Reshaping a minibinder's interface with ClpS

The starting design is a helical minibinder of 87 residues that lays its third and fourth helices against its target, the ATP-dependent Clp protease adaptor ClpS from an Acidobacteriota bacterium. All structures and binding outcomes here are computed predictions, not measurements.

Target sequence: MSSAVVLPELGEEVFEGEEFRDEKEKLYYVILLNDEDHTYDYVIEMLVDLFGFDEGKAYDHTVEVDKKGHSRLVTLPLAQAERKRDQIHAYGADWRLERSQGAMAALVEPVE

Starting binder sequence: DHEFLDEIRRAVERVDDYEDLARLFEEYTRRFEREIRSKSAKAQRNFEAFIRYLERLAREARNDEELYREFKFLLRIIIKLAKRLLQ

This is the structural model for those sequences.
């Protein structure tokens, strides 16, 4: 069950269901939350950098966050989803905006 | 001048073991710290926070191949962010 997990990271050509778990693999959404302290350019750059999206997909997610308040970015096993959330939090404030004081927020929520 | 960032980026792309990757991270941190001092306090806090996250990851990555790959990936990202800041 690796196809939903994602493309390998940049420079890594590995691809696999790393491994089978003892029971159904529990999956989690990584959900990006809206705020007014980050520009569209910031969000697009972050999504390209951290998730490897092309710019069109990153833009679509950015619009969705802006218009709907959140966007489901990917679906991953718990540890991987938590690492993506932590990467979003490490990406930091938008240095283009004086009012930006920190990273965007993301949630990890079970699919089922 | 961003040339040292390109040198380190290229070296990271070629590295195959943890010790070399960790050395490249230390070199990046040392050299970029001097460049970031002229930037805003917010930029300094951003990169400091990212560096601290990488430091935690690096401590666990010595004996965990998945975390090693993530460490390498994020080192590439912080270098990219550094280049954007200095542009």
């Amino acid at each position: 069950m690796s196809s939903a997990v994602v493309l390998p990271e940049l420079g890594e050509e590995v691809f696999e269901g790393e491994e089978f778990r003892d029971e159904k693999e529990k999956l989690y959404y990584v959900i990006l939350l809206n705020d007014e302290d980050h520009t569209y350019d910031y969000v697009i750059e972050m999504l390209v950098d951290l998730f490897g999206f092309d710019e069109g997909k990153a833009y679509d997610h950015t619009v969705e966050v802006d218009k709907k308040g959140h966007s489901r970015l990917v679906t991953l096993p718990l540890a991987q989803a938590e690492r993506k959330r932590d990467q979003i939090h490490a990406y930091g404030a938008d240095w283009r905006l004086e009012r930006s004081q920190g990273a965007m927020a993301a949630l990890v929520e079970p699919v089922e | 001048d961003h040339e040292f960032l390109d040198e380190i980026r290229r070296a990271v792309e070629r590295v195959d073991d943890y010790e070399d990757l960790a050395r490249l991270f230390e070199e990046y941190t040392r050299r970029f710290e001097r460049e970031i001092r002229s930037k805003s306090a917010k930029a300094q806090r951003n990169f400091e926070a990212f560096i601290r996250y990488l430091e935690r990851l690096a401590r666990e990555a010595r004996n965990d191949e998945e975390l090693y790959r993530e460490f390498k990936f994020l080192l590439r990202i912080i270098i990219k962010l550094a280049k954007r800041l200095l542009q």

Binder helix 3 holds a target loop through Lys42 and Asn46, and rests Phe50 and Tyr53 on the target helix preceding that loop. Binder helix 4 runs from the target's Arg83, past Gln87 and Tyr91, to the acidic pair Glu45 and Asp49. Each round makes replacements in the current lead, the best design so far.

Round 1 tries K42Q+E70D+F73D. Binder Lys42 touches target Ala93 and hydrogen-bonds to the backbone of Leu97 and Ser100, Glu70 bonds to target Gln87, and Phe73 rests on target Leu50. The variant is predicted to behave as a severely compromised binder and is dropped. No reliable bound arrangement emerges. A shorter reach to the loop or an acid beside a leucine could be responsible, but the replacements cannot be separated.

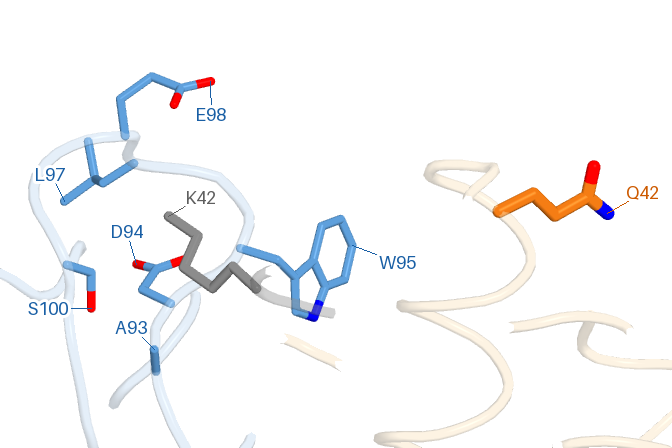
K42Q, with the old side chain gray, the new one orange, and target residues including Ala93, Leu97 and Ser100 blue. In every panel, a dashed line is a polar contact in that particular model; only those that persist from model to model count as bonds in the text.

Round 2 tries R56K on helix 3, where the arginine has no lasting target contact. For predicted binding, R56K is neutral, and the starting design stays. Lysine makes no lasting contact either, so exchanging these positive side chains probably changes little.

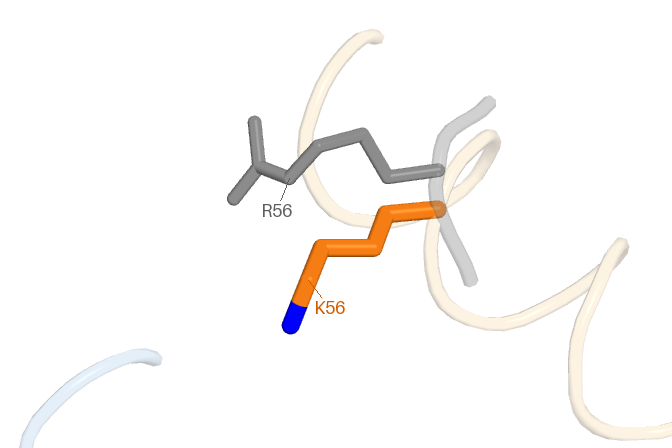
R56K, with no target residue near enough to draw.

Round 3 tries A43M+E66Q+L85Y. Binder Glu66 forms a salt bridge with target Arg83, while Ala43 and Leu85 have no steady partners. This variant is a stronger predicted binder and becomes the current lead. Tyr85 now lies against target Trp95, Gln66 only grazes target Gln80 and Arg83, and Met43 stays unengaged. Binder Glu70 loses its bond to Gln87. The new aromatic pairing may outweigh the lost polar contacts, though no replacement is tested alone.

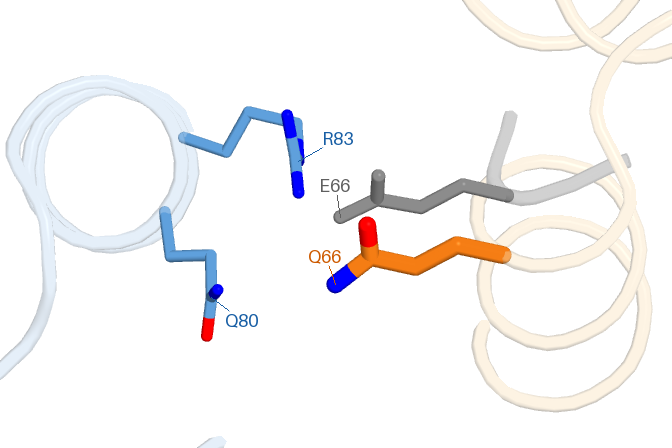
E66Q beside target Gln80 and Arg83.

Round 4 tries R84Y. On helix 4, Arg84 makes salt bridges with target Glu45 and Asp49 and a hydrogen bond to Tyr91. Swap in R84Y and the binder ends up far weaker in prediction, so arginine stays. The variant cannot be placed with confidence, probably because a neutral ring cannot replace a flexible positive group between two acids.

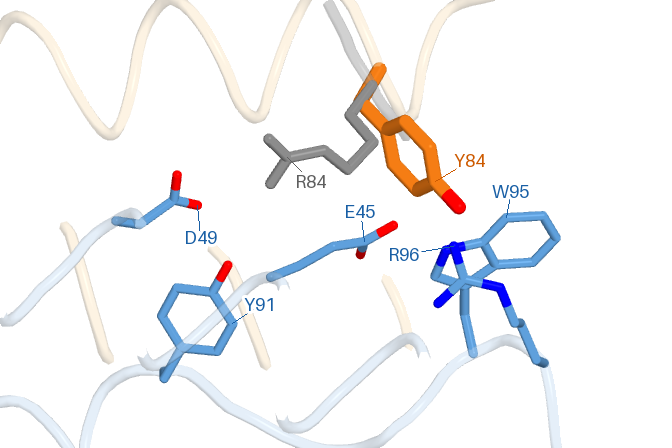
R84Y with target Glu45, Asp49, Tyr91, Trp95 and Arg96.

Round 5 tries Y53V. On helix 3, Tyr53 covers target Asp86, Gln87 and Ala90 and hydrogen-bonds to Gln87. Computed against the current lead, the outcome is negative for binding, and tyrosine is kept. Valine only brushes those three residues, although binder Phe50 gains contact with target Tyr91, and Phe73 with target Leu50. A short, branched side chain seems unable to span the surface that the ring covers.

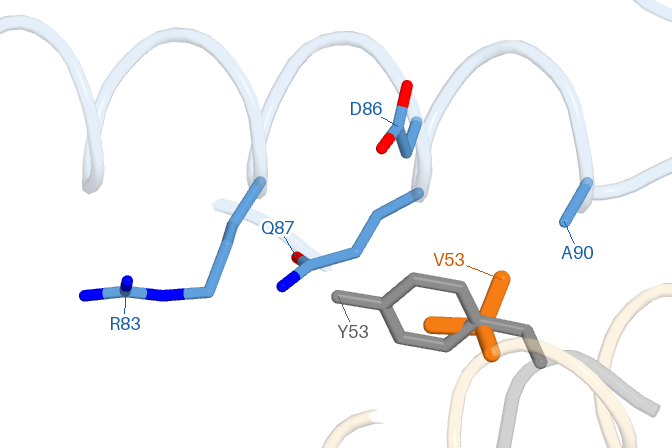
Y53V facing target Arg83, Asp86, Gln87 and Ala90.

Round 6 tries F50Y+F73Y+I77L. Binder Phe50 lightly touches target Ala90, Phe73 skims target Asp49, Leu50 and Lys84, and Ile77 sits against Asp49. Given these replacements, predicted binding drops sharply, and none is kept. There is no dependable complex to inspect. The added hydroxyls may be costly to bury, or leucine may fit poorly.

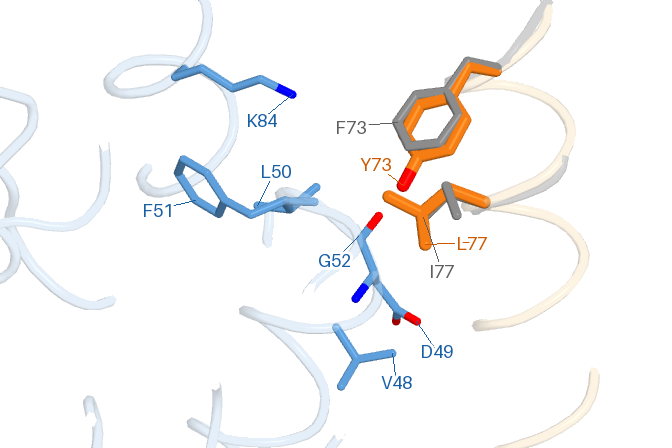
F73Y+I77L near target Asp49, Leu50 and Lys84.

Round 7 tries F73M alone, replacing the helix 4 ring that skims target Asp49, Leu50 and Lys84. The variant is predicted to behave as a greatly improved binder and becomes the current lead. Methionine itself only grazes Asp49, Lys84 and Gln87. Elsewhere, binder Phe50 settles onto target Ala90, while Lys42 and Asn46 engage target Gln101 at the cost of their packing against Ala93 and the lysine's bond to Leu97. Local contacts hardly explain the gain; perhaps a flexible side chain lets helix 3 seat better.

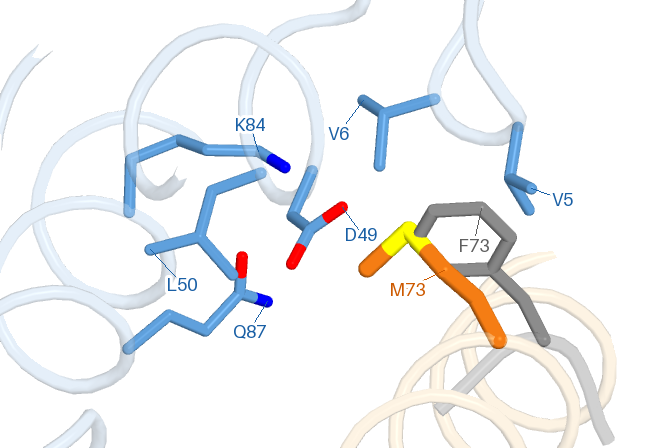
F73M with target Asp49, Leu50, Lys84 and Gln87.

Round 8 tries K42A+F50L+L74G. Binder Lys42 now touches target Trp95 and Gln101 and bonds to the backbone of Glu98 and Ser100. Phe50 rests on target Ala90 and Tyr91, and Leu74 on target Gln87. For predicted binding, the combination is highly detrimental and is discarded. No credible placement is found. All three side chains shrink, and glycine may also loosen helix 4, so several causes are plausible.

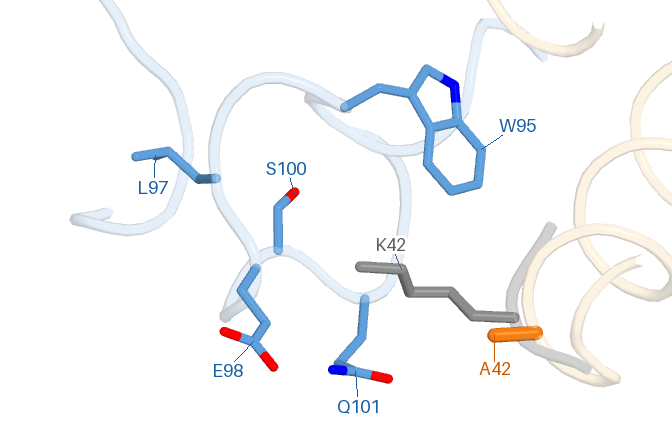
K42A beside target Trp95, Leu97, Glu98, Ser100 and Gln101.

Round 9 tries Y53F, removing the hydroxyl from the binder ring that lies over target Asp86, Gln87 and Ala90. As a variant of the current lead, Y53F is a far weaker predicted binder, and tyrosine stays. Its position on the target is uncertain. The contacts do not explain this, since Tyr53 shows no hydrogen bond to the target in this lead.

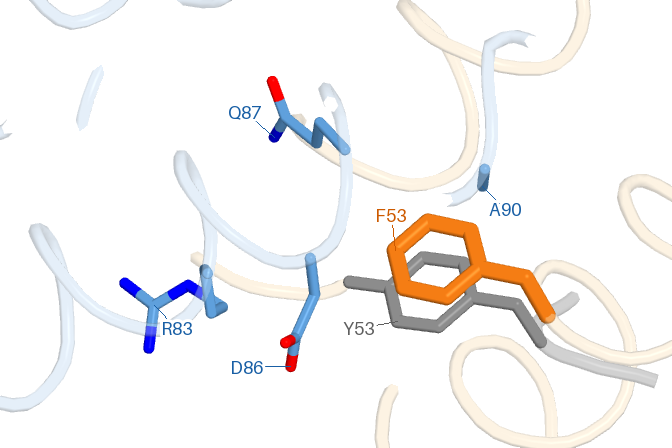
Y53F with target Arg83, Asp86, Gln87 and Ala90.

Round 10 tries F50W, enlarging the helix 3 ring that rests on target Ala90 and Tyr91. Swap in F50W and the binder is expected to end up much weaker, so the lead stands. No trustworthy complex results, which suggests that the double ring is too bulky for this spot.

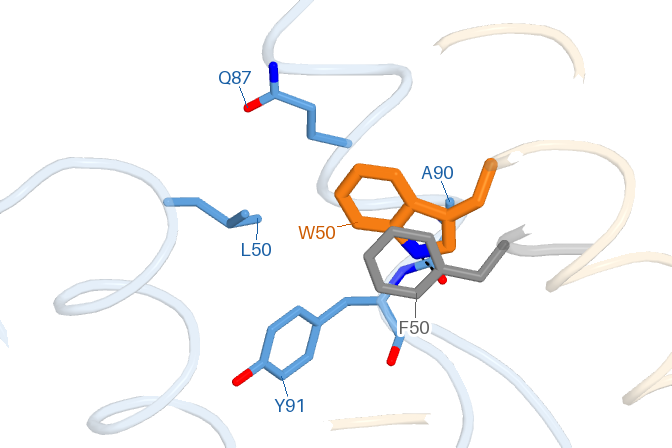
F50W near target Leu50, Gln87, Ala90 and Tyr91.

Round 11 tries M73K, where the binder's methionine lightly meets target Asp49, Lys84 and Gln87. The computed outcome against the current lead is strongly negative for binding, and methionine is retained. The new lysine lies close to target Lys84, and the binder shifts. Its Glu70 loses a salt bridge with target Arg83, and its Asn46 loses the bond to Gln101. Repulsion between the two lysines is the likely cause.

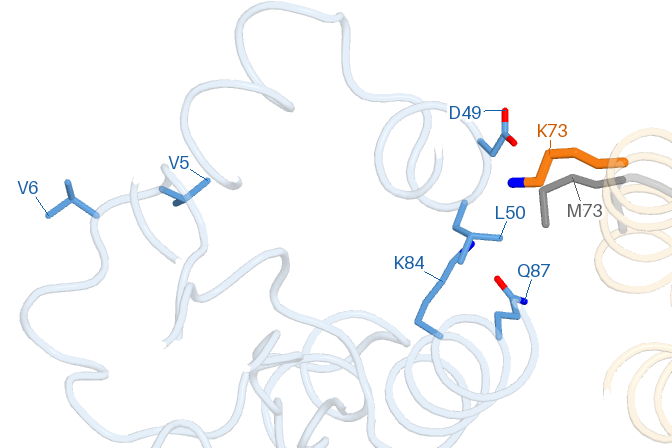
M73K with target Asp49, Leu50, Lys84 and Gln87.

Round 12 tries F50L alone, at the binder's contact with target Ala90 and Tyr91. Given F50L, modelled binding drops, and phenylalanine stays. Leucine keeps Ala90 but misses Tyr91. Binder Asn46 trades its bond to Gln101 for contact with Ala93, and Tyr53 gains a bond to target Gln87. Leucine probably fills the site less well. The loss is milder than in round 8, implying that K42A, L74G or both added harm there.

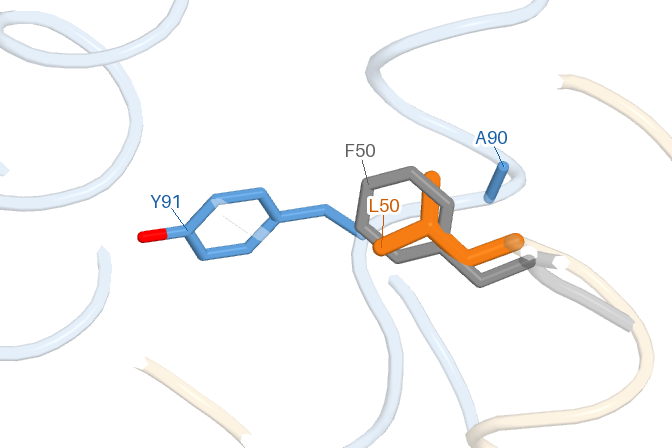
F50L beside target Ala90 and Tyr91.

Round 13 tries L57Y on helix 3, where leucine has no steady hold on the target. The variant behaves as an improved binder in prediction and becomes the current lead. Tyr57 hydrogen-bonds to target Gln87, and binder Tyr53 gains a bond to the backbone of target Arg83. The longer side chain apparently carries a polar tip across a gap that leucine leaves open.

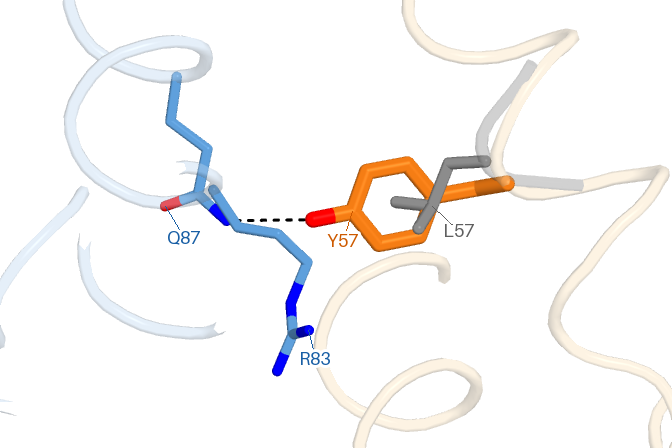
L57Y facing target Arg83 and Gln87.

Round 14 tries Y57D, replacing the binder tyrosine that bonds to target Gln87. For predicted binding, Y57D is severely detrimental, so Tyr57 remains. Aspartate scarcely reaches target Arg83, and binder Tyr53 and Glu70 each lose a contact with that arginine. A new bond from Tyr53 to Gln87 and a salt bridge from binder Arg56 to target Asp86 do not compensate. Reach and bulk seem to matter more here than a complementary charge.

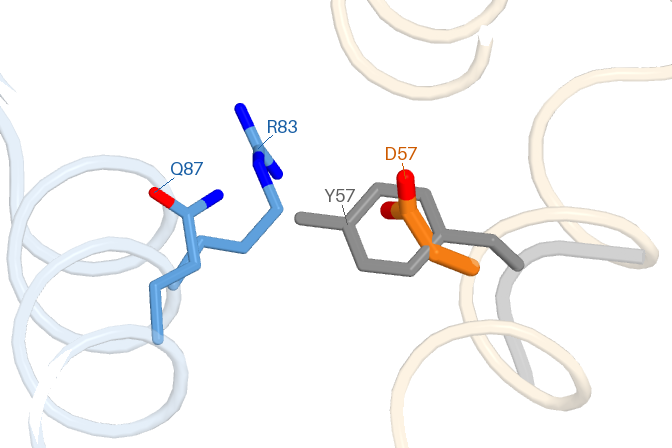
Y57D facing target Arg83 and Gln87.

Round 15 tries F50Q, where the binder's ring rests on target Ala90. As a variant of the current lead, F50Q is a weaker predicted binder and is set aside. Glutamine hydrogen-bonds to the Ala90 backbone, and binder Tyr57 gains contact with target Arg83. The new bond probably fails to repay the loss of nonpolar packing and the cost of taking an amide out of water.

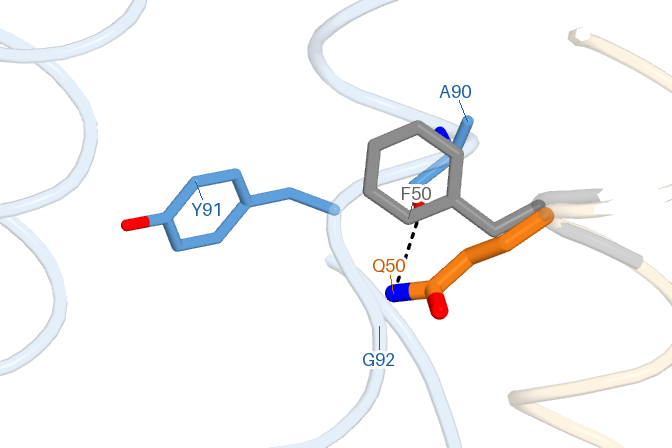
F50Q beside target Ala90, Tyr91 and Gly92.

Round 16 tries A49S, at a helix 3 alanine with no persistent target contact. Swap in A49S and the modelled binder ends up weaker, so alanine is kept. Serine finds no target partner either, and binder Arg45 loses a hydrogen bond to target Gln101. The effect may be indirect, since serine favors a helix less than alanine does.

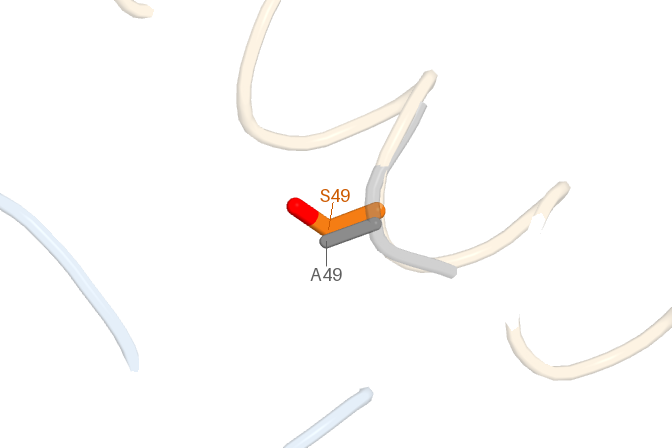
A49S, with no target residue near enough to draw.

Round 17 returns to Y53F. Binder Tyr53 now bonds to the backbone of target Arg83 as well as covering Asp86, Gln87 and Ala90. Computed against the current lead, the outcome is positive for binding, and Y53F is adopted. Phenylalanine gives up the bond but keeps the packing. The only sequence difference from round 9 is Tyr57, whose own bond to Gln87 may make a hydroxyl at position 53 dispensable. The same replacement can thus have opposite predicted effects when a neighbor changes.

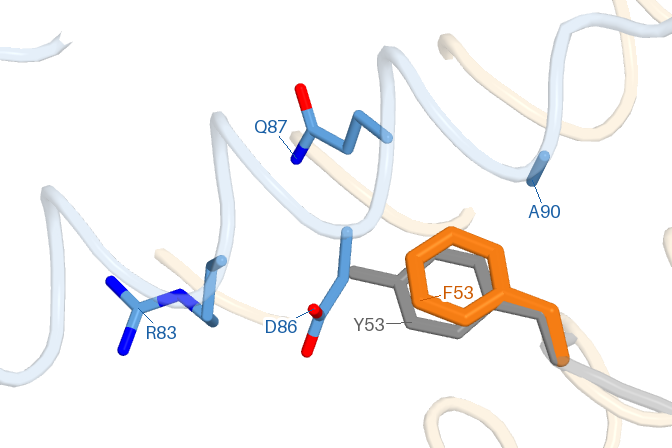
Y53F with target Arg83, Asp86, Gln87 and Ala90.

The best design overall carries A43M+Y53F+L57Y+E66Q+F73M+L85Y. It has a confidently modelled interface and is predicted to bind far better than the starting design.

Final binder sequence: DHEFLDEIRRAVERVDDYEDLARLFEEYTRRFEREIRSKSAKMQRNFEAFIRFLERYAREARNDEQLYREFKMLLRIIIKLAKRYLQ

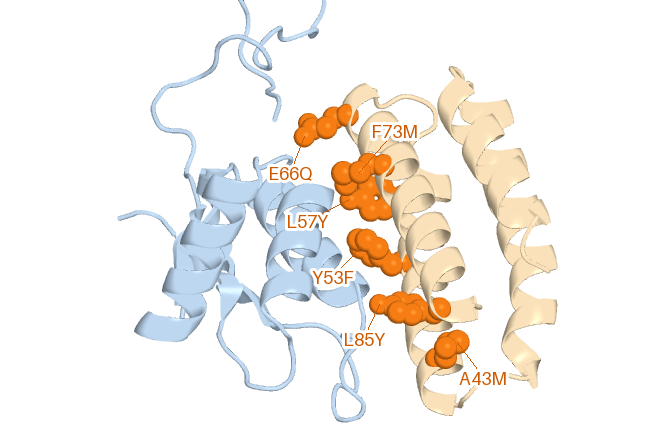
The final complex, with the target pale blue, the binder pale orange, and side chains that differ from the start as orange spheres.

On binder helix 3, the predictions favor aromatic rings along the target's Asp86, Gln87 and Ala90. Position 50 prefers phenylalanine to leucine, glutamine or tryptophan. Position 57 prefers a tyrosine that reaches Gln87, and position 53 wants a ring, with phenylalanine favored only once Tyr57 is present. Binder Lys42, Arg45 and Asn46 supply hydrogen bonds to the target loop, Arg56 pairs with target Asp86, and alanine suits position 49 better than serine.

On helix 4, the predictions favor a flexible, uncharged methionine at position 73, against target Leu50, and complementary charges on either side: Glu70 opposite target Arg83, and Lys80 and Arg84 opposite the target's Glu45 and Asp49. Binder Leu67, Leu74, Ile77 and Leu81 provide nonpolar packing, and Tyr85 meets target Trp95, though their separate contributions are untested. The predictions argue against a positive charge beside target Lys84, a neutral ring in place of binder Arg84, and short side chains at binder positions 53 and 57.